# Shaping a nanobody against an NTF2 family protein

The target was a nuclear transport factor 2 (NTF2) family protein from the bacterium Bradyrhizobium tropiciagri. The site combined one face of a helix with neighbouring strands and loops, offering aliphatic and aromatic side chains among polar and charged ones.

Target sequence: MSAEHSSEGAELAIRALRMRSNAAIASREVGPIVAILSADVKIVASNGSVIDGAEAMARAVQQSFADPDFVKYHREPVTVDVGGSTAAETGIWEGRWRRKVIRGSYMARWHYSTSWNITAELYVPLDWGDE

Starting nanobody sequence: QVQLQESGGGLVQAGGSLRLSCAASGRDSNLATMGWFRQAPGKEREFVTAINADGSRTNYADSVKGRFTISRDNAKNTAYLQMNSLKPEDTAVYYCAGTNNVFYSSRSGYTYWGQGTQVTVSS

Predicted complex (target, then binder):
Amino acid sequence: MSAEHSSEGAELAIRALRMRSNAAIASREVGPIVAILSADVKIVASNGSVIDGAEAMARAVQQSFADPDFVKYHREPVTVDVGGSTAAETGIWEGRWRRKVIRGSYMARWHYSTSWNITAELYVPLDWGDE
Amino acid sequence: QVQLQESGGGLVQAGGSLRLSCAASGRDSNLATMGWFRQAPGKEREFVTAINADGSRTNYADSVKGRFTISRDNAKNTAYLQMNSLKPEDTAVYYCAGTNNVFYSSRSGYTYWGQGTQVTVSS
């Protein structure tokens, strides 16, 4: 009996990479966050900004970590759909600051060449919480 | 690095209006959040207002709500502060501030700061 599929292995790998990115945020480590991005990634961030490229994302994440009110940010994948060398991740996210919790949904586009990398993300705030 | 330049400060009588501008330039100058802070002599710098990247969210200090309005023009990388019904208590140096963080900012987490522009409200 053989049940191995590249799609199933790819989904597990993508979910693991997302969890490593979440852990890197918790540890305030920029490197692992950026390492899973393509160099030319396009990101629409949850604050409405458009970030063009992994280097710009690294600078932006660093500024987020310097905010003394920032507590944590977590992405929870709900679906990961794999089609050959591309994948679509959808999920929910939560960000926490000392006086505010914001929640929403996101989508990420992944591409495989020598590794799985994020090529695009869209984050949408849906619940801004009360102050 | 982003450079922020304020303009529009000056002397105005109580009850009057002023409009401040803050132009952003340099690498990454399409700031995720732009805001205004103020500092009166002998006091700590305090938050006034902020606006997110697409202008869909604004925050105001309670002391200025209903009197001040923040806006931005992303084609010009410029934020504006319309100050109406000015009071002597509004006298301060007003600082433009900005950040390119990816999550959220309102009252803290600003990386870039302007040089400030004086607003003086006479009674």
């Amino acid at each position: 009996m053989s049940a191995e599929h590249s799609s199933e292995g790819a989904e597990l790998a993508i979910r693991a990479l997302r969890m490593r990115s979440n852990a890197a945020i918790a540890s305030r480590e920029v490197g692992p966050i950026v390492a899973i991005l393509s160099a030319d990634v396009k990101i629409v961030a949850s604050n409405g900004s458009v970030i063009d490229g992994a280097e710009a994302m690294a600078r932006a994440v660093q500024q987020s970590f310097a905010d003394p009110d920032f507590v944590k940010y977590h992405r929870e994948p709900v679906t990961v759909d794999v089609g050959g060398s591309t994948a679509a991740e959808t999920g929910i996210w939560e960000g926490r600051w000392r006086r505010k919790v914001i929640r929403g949904s996101y989508m990420a586009r992944w591409h495989y060449s020598t590794s799985w990398n994020i090529t695009a993300e869209l984050y949408v705030p849906l619940d801004w919480g009360d102050e | 690095q982003v450079q922020l330049q304020e303009s529009g400060g000056g002397l105005v009588q109580a009850g009057g209006s002023l409009r401040l501008s803050c132009a952003a330039s340099g690498r990454d100058s399409n700031l995720a959040t732009m805001g205004w802070f103020r500092q009166a002599p002998g006091k700590e710098r305090e938050f006034v207002t902020a606006i997110n990247a697409d202008g869909s969210r604004t925050n105001y200090a309670d002391s200025v709500k209903g009197r001040f309005t923040i806006s931005r023009d992303n084609a010009k990388n410029t934020a504006y502060l319309q100050m109406n019904s000015l009071k002597p208590e509004d006298t301060a140096v007003y600082y433009c501030a900005g950040t390119n963080n990816v999550f959220y900012s309102s009252r803290s987490g600003y990386t870039y700061w302007g040089q400030g522009t004086q607003v003086t409200v006479s009674s």

None of these nanobodies was made or assayed, so every structure and binding effect here is a prediction. Residues are numbered sequentially along each chain, not by an antibody scheme.

The starting nanobody relied mostly on its third binding loop, CDR3, which met the helix and the aromatic residues. CDR2 lay against the target's Gly48, Ser49 and Trp128, while Asp28 in CDR1 formed a salt bridge with the target's Arg59. Each round edited the best design so far and was judged against it.

## The aromatic patch and CDR2

Round 1 changed Phe103 to Thr and Tyr104 to Leu in CDR3, and the variant ranked far worse. Phe103 had nestled against the target's Ser64, Phe70, Tyr73 and Trp97, and Tyr104 against its Trp97, Lys100, Ile102 and Trp128. The variant had no reliable binding pose. Smaller side chains probably could not cover this broad surface as the rings had, though neither substitution was tried alone.

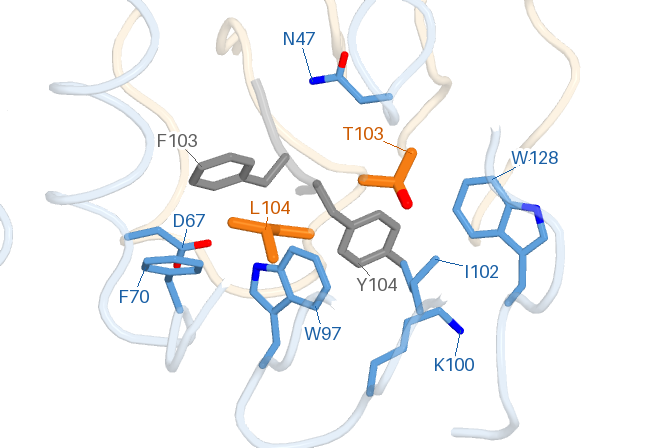
Phe103 to Thr and Tyr104 to Leu overlaid on the earlier pose, with old side chains gray, new ones orange and target residues, including Phe70, Trp97 and Trp128, blue. Throughout, dashed lines are the polar contacts of just the one model drawn; only those that persist from model to model count as bonds in the text.

In round 2, Arg57 to Ser in CDR2 made predicted affinity fall steeply. The arginine had rested against the target's Trp128, and with serine the nanobody could not be placed with confidence. Arginine's long side chain can lie along an indole ring, and serine was likely too short to do so.

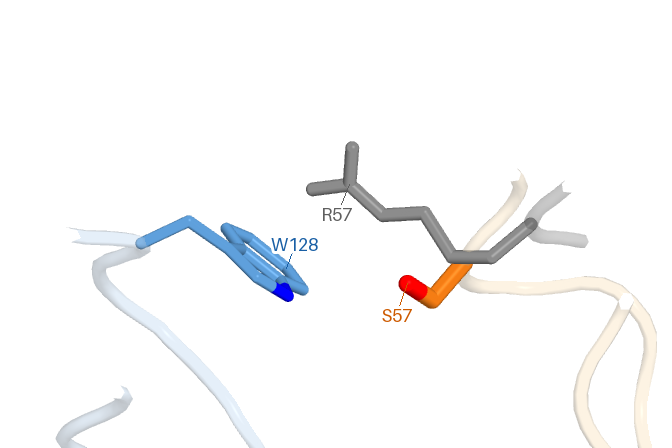
Arg57 to Ser beside the target's Trp128.

Round 3 paired Asn52 to Pro in CDR2 with Tyr104 to Arg in CDR3, and came out far behind in the prediction. Asn52 had only grazed the target's Asn47, whereas Tyr104 had been well embedded in the aromatic patch. No dependable pose emerged. Proline may have distorted CDR2, or the new positive charge may have been unwelcome near the target's Lys100.

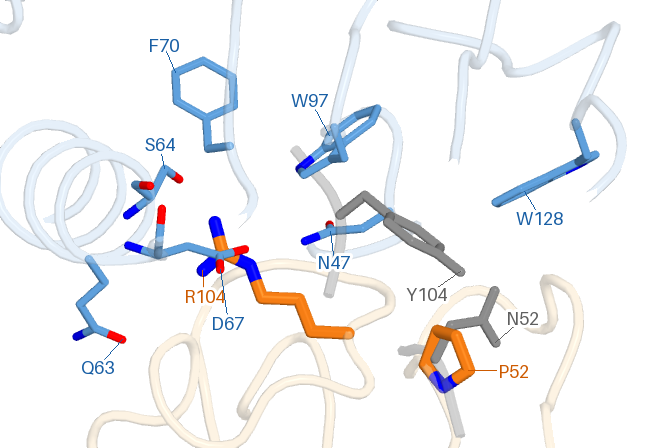
Asn52 to Pro and Tyr104 to Arg overlaid on the earlier pose, near the target's Asn47, Trp97 and Trp128.

Round 4 changed Asn52 to Ile alone, and the design ranked better. Where asparagine had hardly reached the target's Asn47, isoleucine sat against both that residue and Trp128. A branched hydrocarbon plausibly filled the space beside the indole better than a polar amide. Elsewhere, the nanobody's Asp54 gained contact with the target's Gly48, and its Asn101 gained a hydrogen bond to the target's Asp67. Ile52 was carried forward in the new best design so far.

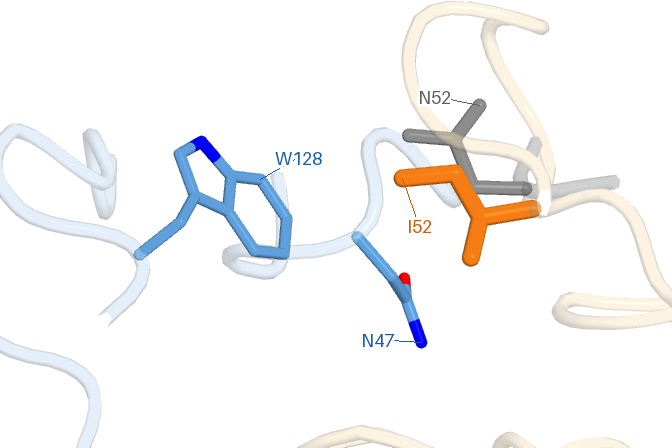
Asn52 to Ile with the target's Asn47 and Trp128.

Round 5 combined Arg27 to Gln in CDR1 with Ile52 to Glu, and underperformed badly in silico. Arg27 had touched the target's Arg59 despite their like charges, but removing that repulsion did not rescue the variant, whose pose was uncertain. Putting a carboxylate where isoleucine had met the target's Trp128 may have been costly, although the two effects could not be separated.

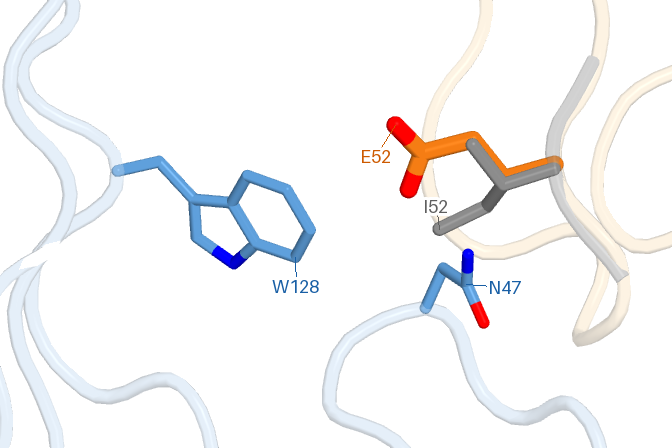
Ile52 to Glu overlaid on the earlier pose, beside the target's Asn47 and Trp128.

## CDR3 along the helix and neighbouring loops

In round 6, Thr99 to Pro in CDR3 ranked far worse. Threonine had hydrogen-bonded to Gln63 on the target's helix. Proline, which has no hydroxyl and restricts the backbone, lay against the target's Asp67 instead, and the whole pose moved. The nanobody's Asp28 lost its salt bridge to the target's Arg59, and its Arg57 came close to that same positive charge. New contacts, including a hydrogen bond from the nanobody's Thr33 to Gln63, apparently did not compensate.

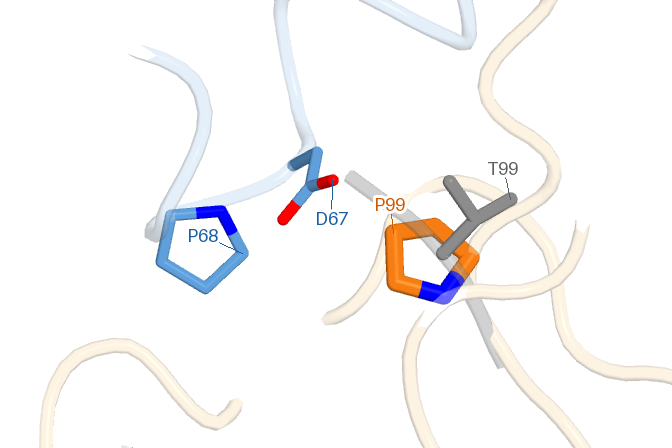
Thr99 to Pro near the target's Asp67 and Pro68, with the old binder overlaid on the new pose.

Round 7 changed Phe103 to Tyr and Tyr104 to Met, and predicted affinity dropped sharply. Phe103 had been surrounded by the target's Ile25, Ser64, Phe70, Tyr73 and Trp97, with Tyr104 also leaning on Trp97. The variant gave no trustworthy pose. The pocket may have lacked room for an added hydroxyl, or flexible methionine may have been a poor replacement for a flat ring.

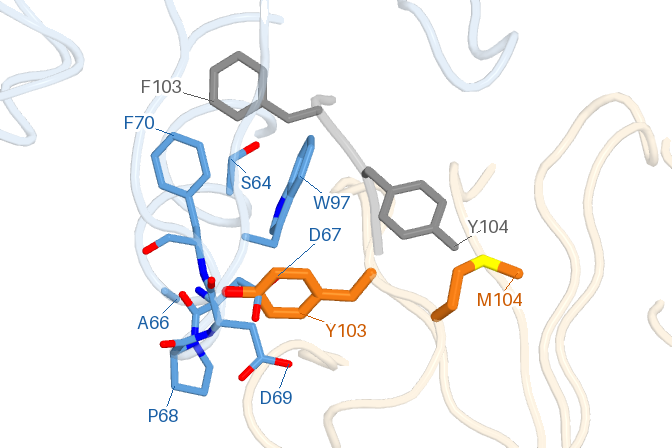
Phe103 to Tyr and Tyr104 to Met overlaid on the earlier pose, near the target's Ser64, Phe70 and Trp97.

Asn101 to Leu, in round 8, was far inferior by the score. This CDR3 asparagine had hydrogen-bonded to the target's Ser64 and Asp67 and made a backbone hydrogen bond with Asn47. With leucine, the binding mode was unresolved. Leucine is similar in size but has no polar side-chain atoms, which suggests that the amide's hydrogen bonding mattered.

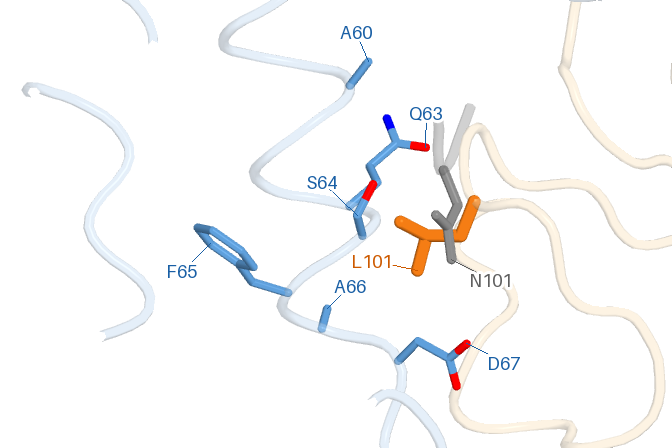
Asn101 to Leu overlaid on the earlier pose, by the target's Gln63, Ser64 and Asp67.

Round 9 brought Ile52 to Met in CDR2 and Gly109 to Val in CDR3, and came out far behind. Ile52 had fitted against the target's Asn47 and Trp128, while Gly109 had just brushed its Asp67 and Pro68. Without a reliable pose, the cause stayed open: methionine may have fitted less snugly, or valine may have strained a loop that needed glycine's flexibility.

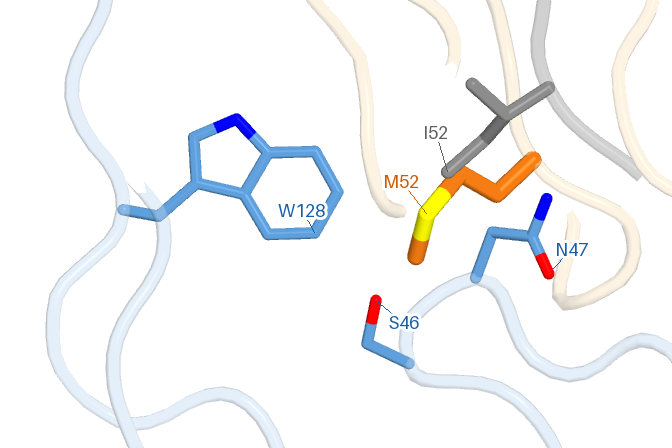
Ile52 to Met with the target's Ser46, Asn47 and Trp128.

In round 10, Asn101 to Tyr and Thr111 to Asn together ranked far worse. Both altered CDR3's hold on the helix, where Asn101 had bonded to the target's Ser64 and Thr111 to its Gln63. The variant could not be positioned reliably. Like round 8, this was consistent with a need for a compact polar residue at 101, though the change at 111 may have contributed.

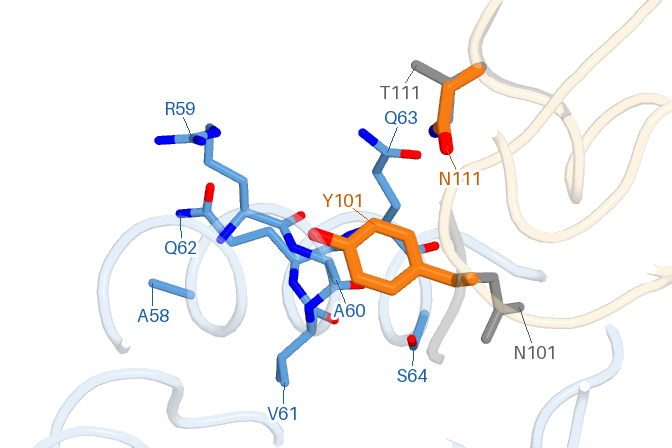
Asn101 to Tyr and Thr111 to Asn overlaid on the earlier pose, along the target's Ala60, Gln63 and Ser64.

## Around the target's Trp128 and Gln63

Round 11 changed Arg57 to Tyr, and predicted affinity fell. In the best design so far, this CDR2 arginine lay on the target's Trp128 and formed a salt bridge with Asp130, though it was also near the positive Lys100. Tyrosine kept the Trp128 contact and hydrogen-bonded to Lys100, but gave up the salt bridge. The nanobody's Asn101 also lost its bond to the target's Asp67. The setback was milder than with serine, suggesting that both reach and charge counted.

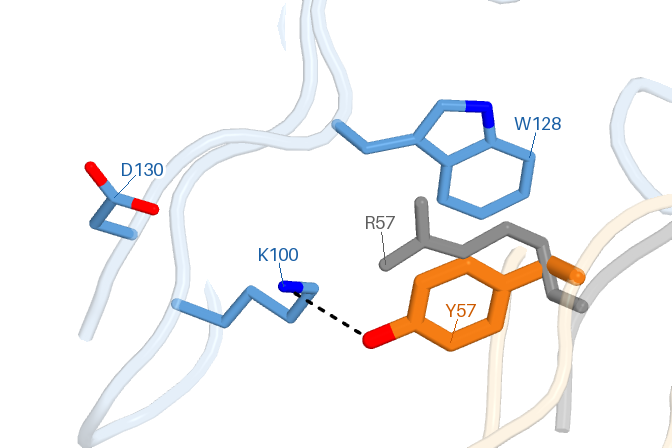
Arg57 to Tyr among the target's Lys100, Trp128 and Asp130.

Round 12, with Asn100 to Phe and Thr111 to Ser in CDR3, underperformed in silico. Phenylalanine preserved the backbone hydrogen bond to the target's Gln63 and added packing against Ala60 and Gln63. Serine, however, scarcely reached Gln63, which threonine had both bonded to and pressed against. The nanobody's Arg27 also lost its packing with the target's Arg59. These losses may have outweighed the new contact.

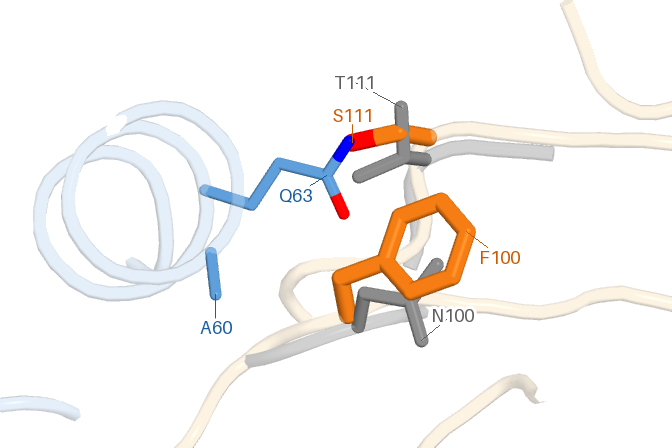
Asn100 to Phe and Thr111 to Ser beside the target's Ala60 and Gln63.

In round 13, Asn100 to His ranked far worse. Asparagine's link to the target's Gln63 had been a backbone hydrogen bond, which histidine could in principle have kept, yet no convincing pose was found. The contacts did not explain this, especially since the larger phenylalanine had been accommodated.

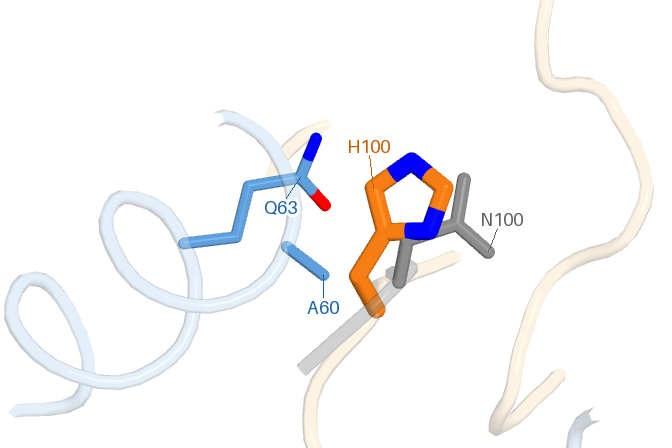
Asn100 to His overlaid on the earlier pose, near the target's Ala60 and Gln63.

Round 14 changed Ile52 to Arg and Ser105 to Arg, and predicted affinity fell a long way. Ser105 in CDR3 had been at the edge of contact with the target's Asp67, but the pose was too uncertain to show any new charge pairing. Arginine at 52 may have been too long and polar for isoleucine's place beside the target's Asn47 and Trp128, though either substitution could have been responsible.

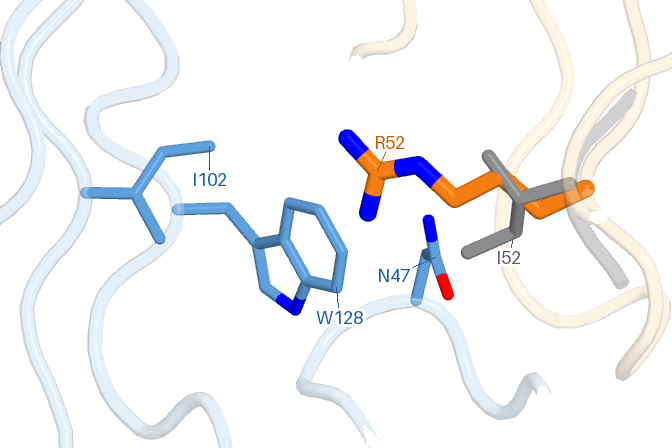
Ile52 to Arg overlaid on the earlier pose, with the target's Asn47, Ile102 and Trp128.

Tyr112 to Trp, in round 15, was inferior by the score. This CDR3 tyrosine had both touched and hydrogen-bonded to the target's Gln63. Tryptophan kept the contact without the bond, and the neighbouring Thr111 stopped packing against Gln63. The hydroxyl seemed more useful here than a larger ring.

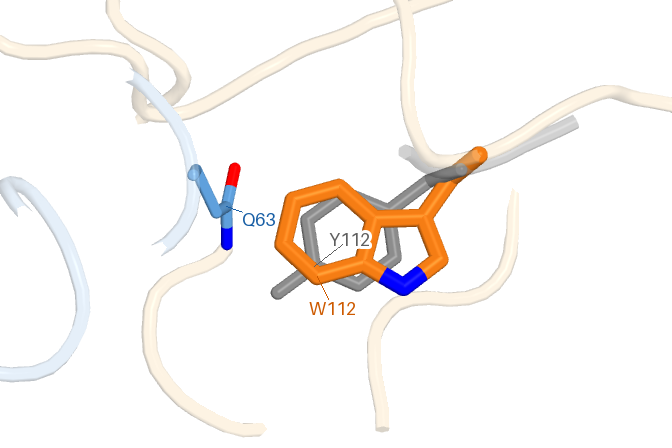
Tyr112 to Trp next to the target's Gln63.

## The acidic loop and the helix face

Round 16 changed Gly109 to Pro in CDR3 and came out behind in the prediction. Proline settled against the target's Pro68, which glycine had only skimmed, and some contacts formed elsewhere. However, hydrogen bonds from the nanobody's Asn101 and Ser108 to the target's Asp67 and Asp69 disappeared, as did contact between its Val102 and the target's Met57. A stiffer loop probably pulled these residues out of position.

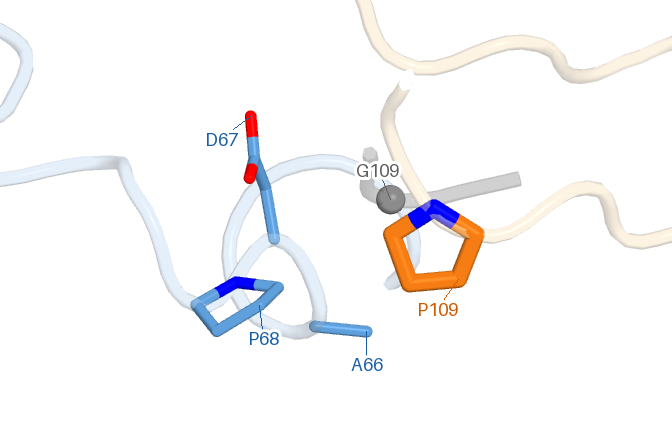
Gly109 to Pro by the target's Ala66, Asp67 and Pro68.

Round 17 combined Val102 to Ile with Ser105 to Val in CDR3, and predicted affinity rose. The nanobody's new Ile102 retained valine's contacts with the target's Ile51, Met57 and Ala60 and its backbone hydrogen bond to Ser64, but not the contact with Val61. Val105, like serine, hardly met the target's Asp67. Next door, however, Ser106 gained hydrogen bonds to Asp67 and contact with Asp69. In exchange, the nanobody's Asn101 and Ser108 released Asp67, and its Tyr104 left the target's Trp128. A fuller hydrophobic fit or a resettled loop could explain the gain, so neither substitution can take the credit alone. Both were kept.

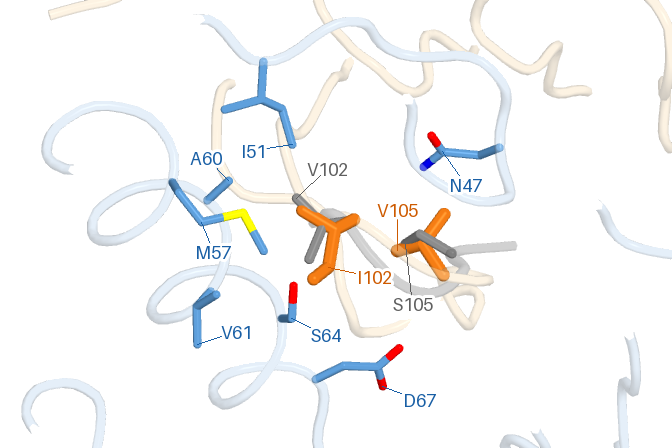
Val102 to Ile and Ser105 to Val with the target's Ile51, Met57, Ala60, Ser64 and Asp67.

## What this target wants from a binder

The best design overall came from round 17 and carried Asn52 to Ile, Val102 to Ile and Ser105 to Val. It ranked far better than the starting nanobody, and its interface was predicted with confidence.

Final nanobody sequence: QVQLQESGGGLVQAGGSLRLSCAASGRDSNLATMGWFRQAPGKEREFVTAIIADGSRTNYADSVKGRFTISRDNAKNTAYLQMNSLKPEDTAVYYCAGTNNIFYVSRSGYTYWGQGTQVTVSS

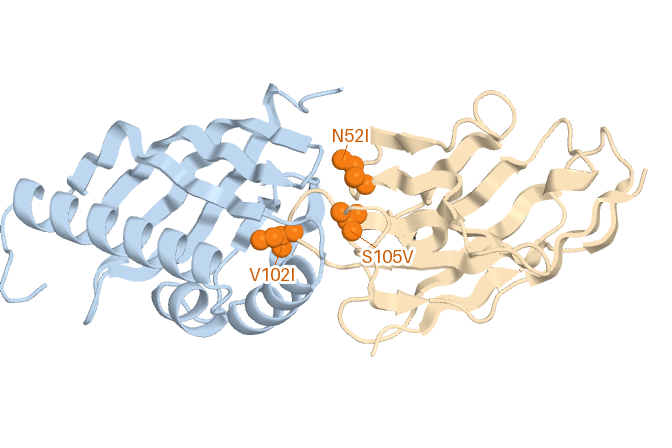
The final complex, with the target pale blue, the nanobody pale orange and the side chains that differ from the start as orange spheres.

The predictions favored a hydrophobic centre in CDR3: a branched aliphatic residue at 102 against the target's Ile51, Met57 and Ala60, followed by Phe103 and Tyr104 around its Trp97. Those rings were only ever replaced in double substitutions, so their separate contributions remained uncertain. In CDR2, the preference was for isoleucine at 52 beside the target's Trp128, the only gain traced to a single substitution, and for arginine at 57 to reach both Trp128 and Asp130.

Around that centre, the predictions favored keeping polar partners: Thr99, Thr111 and Tyr112 for the target's Gln63, Asn101 for its Ser64, Ser106 for its Asp67 and Asp28 for its Arg59. Asparagine was also preferred at 100, and valine was accommodated at 105. They disfavored proline at 99 or 109, a short side chain at 57 and the loss of hydrogen-bonding groups facing the helix. Every variant with a charged residue at 52 or without the ring at 104 also ranked far worse, though each carried a second substitution.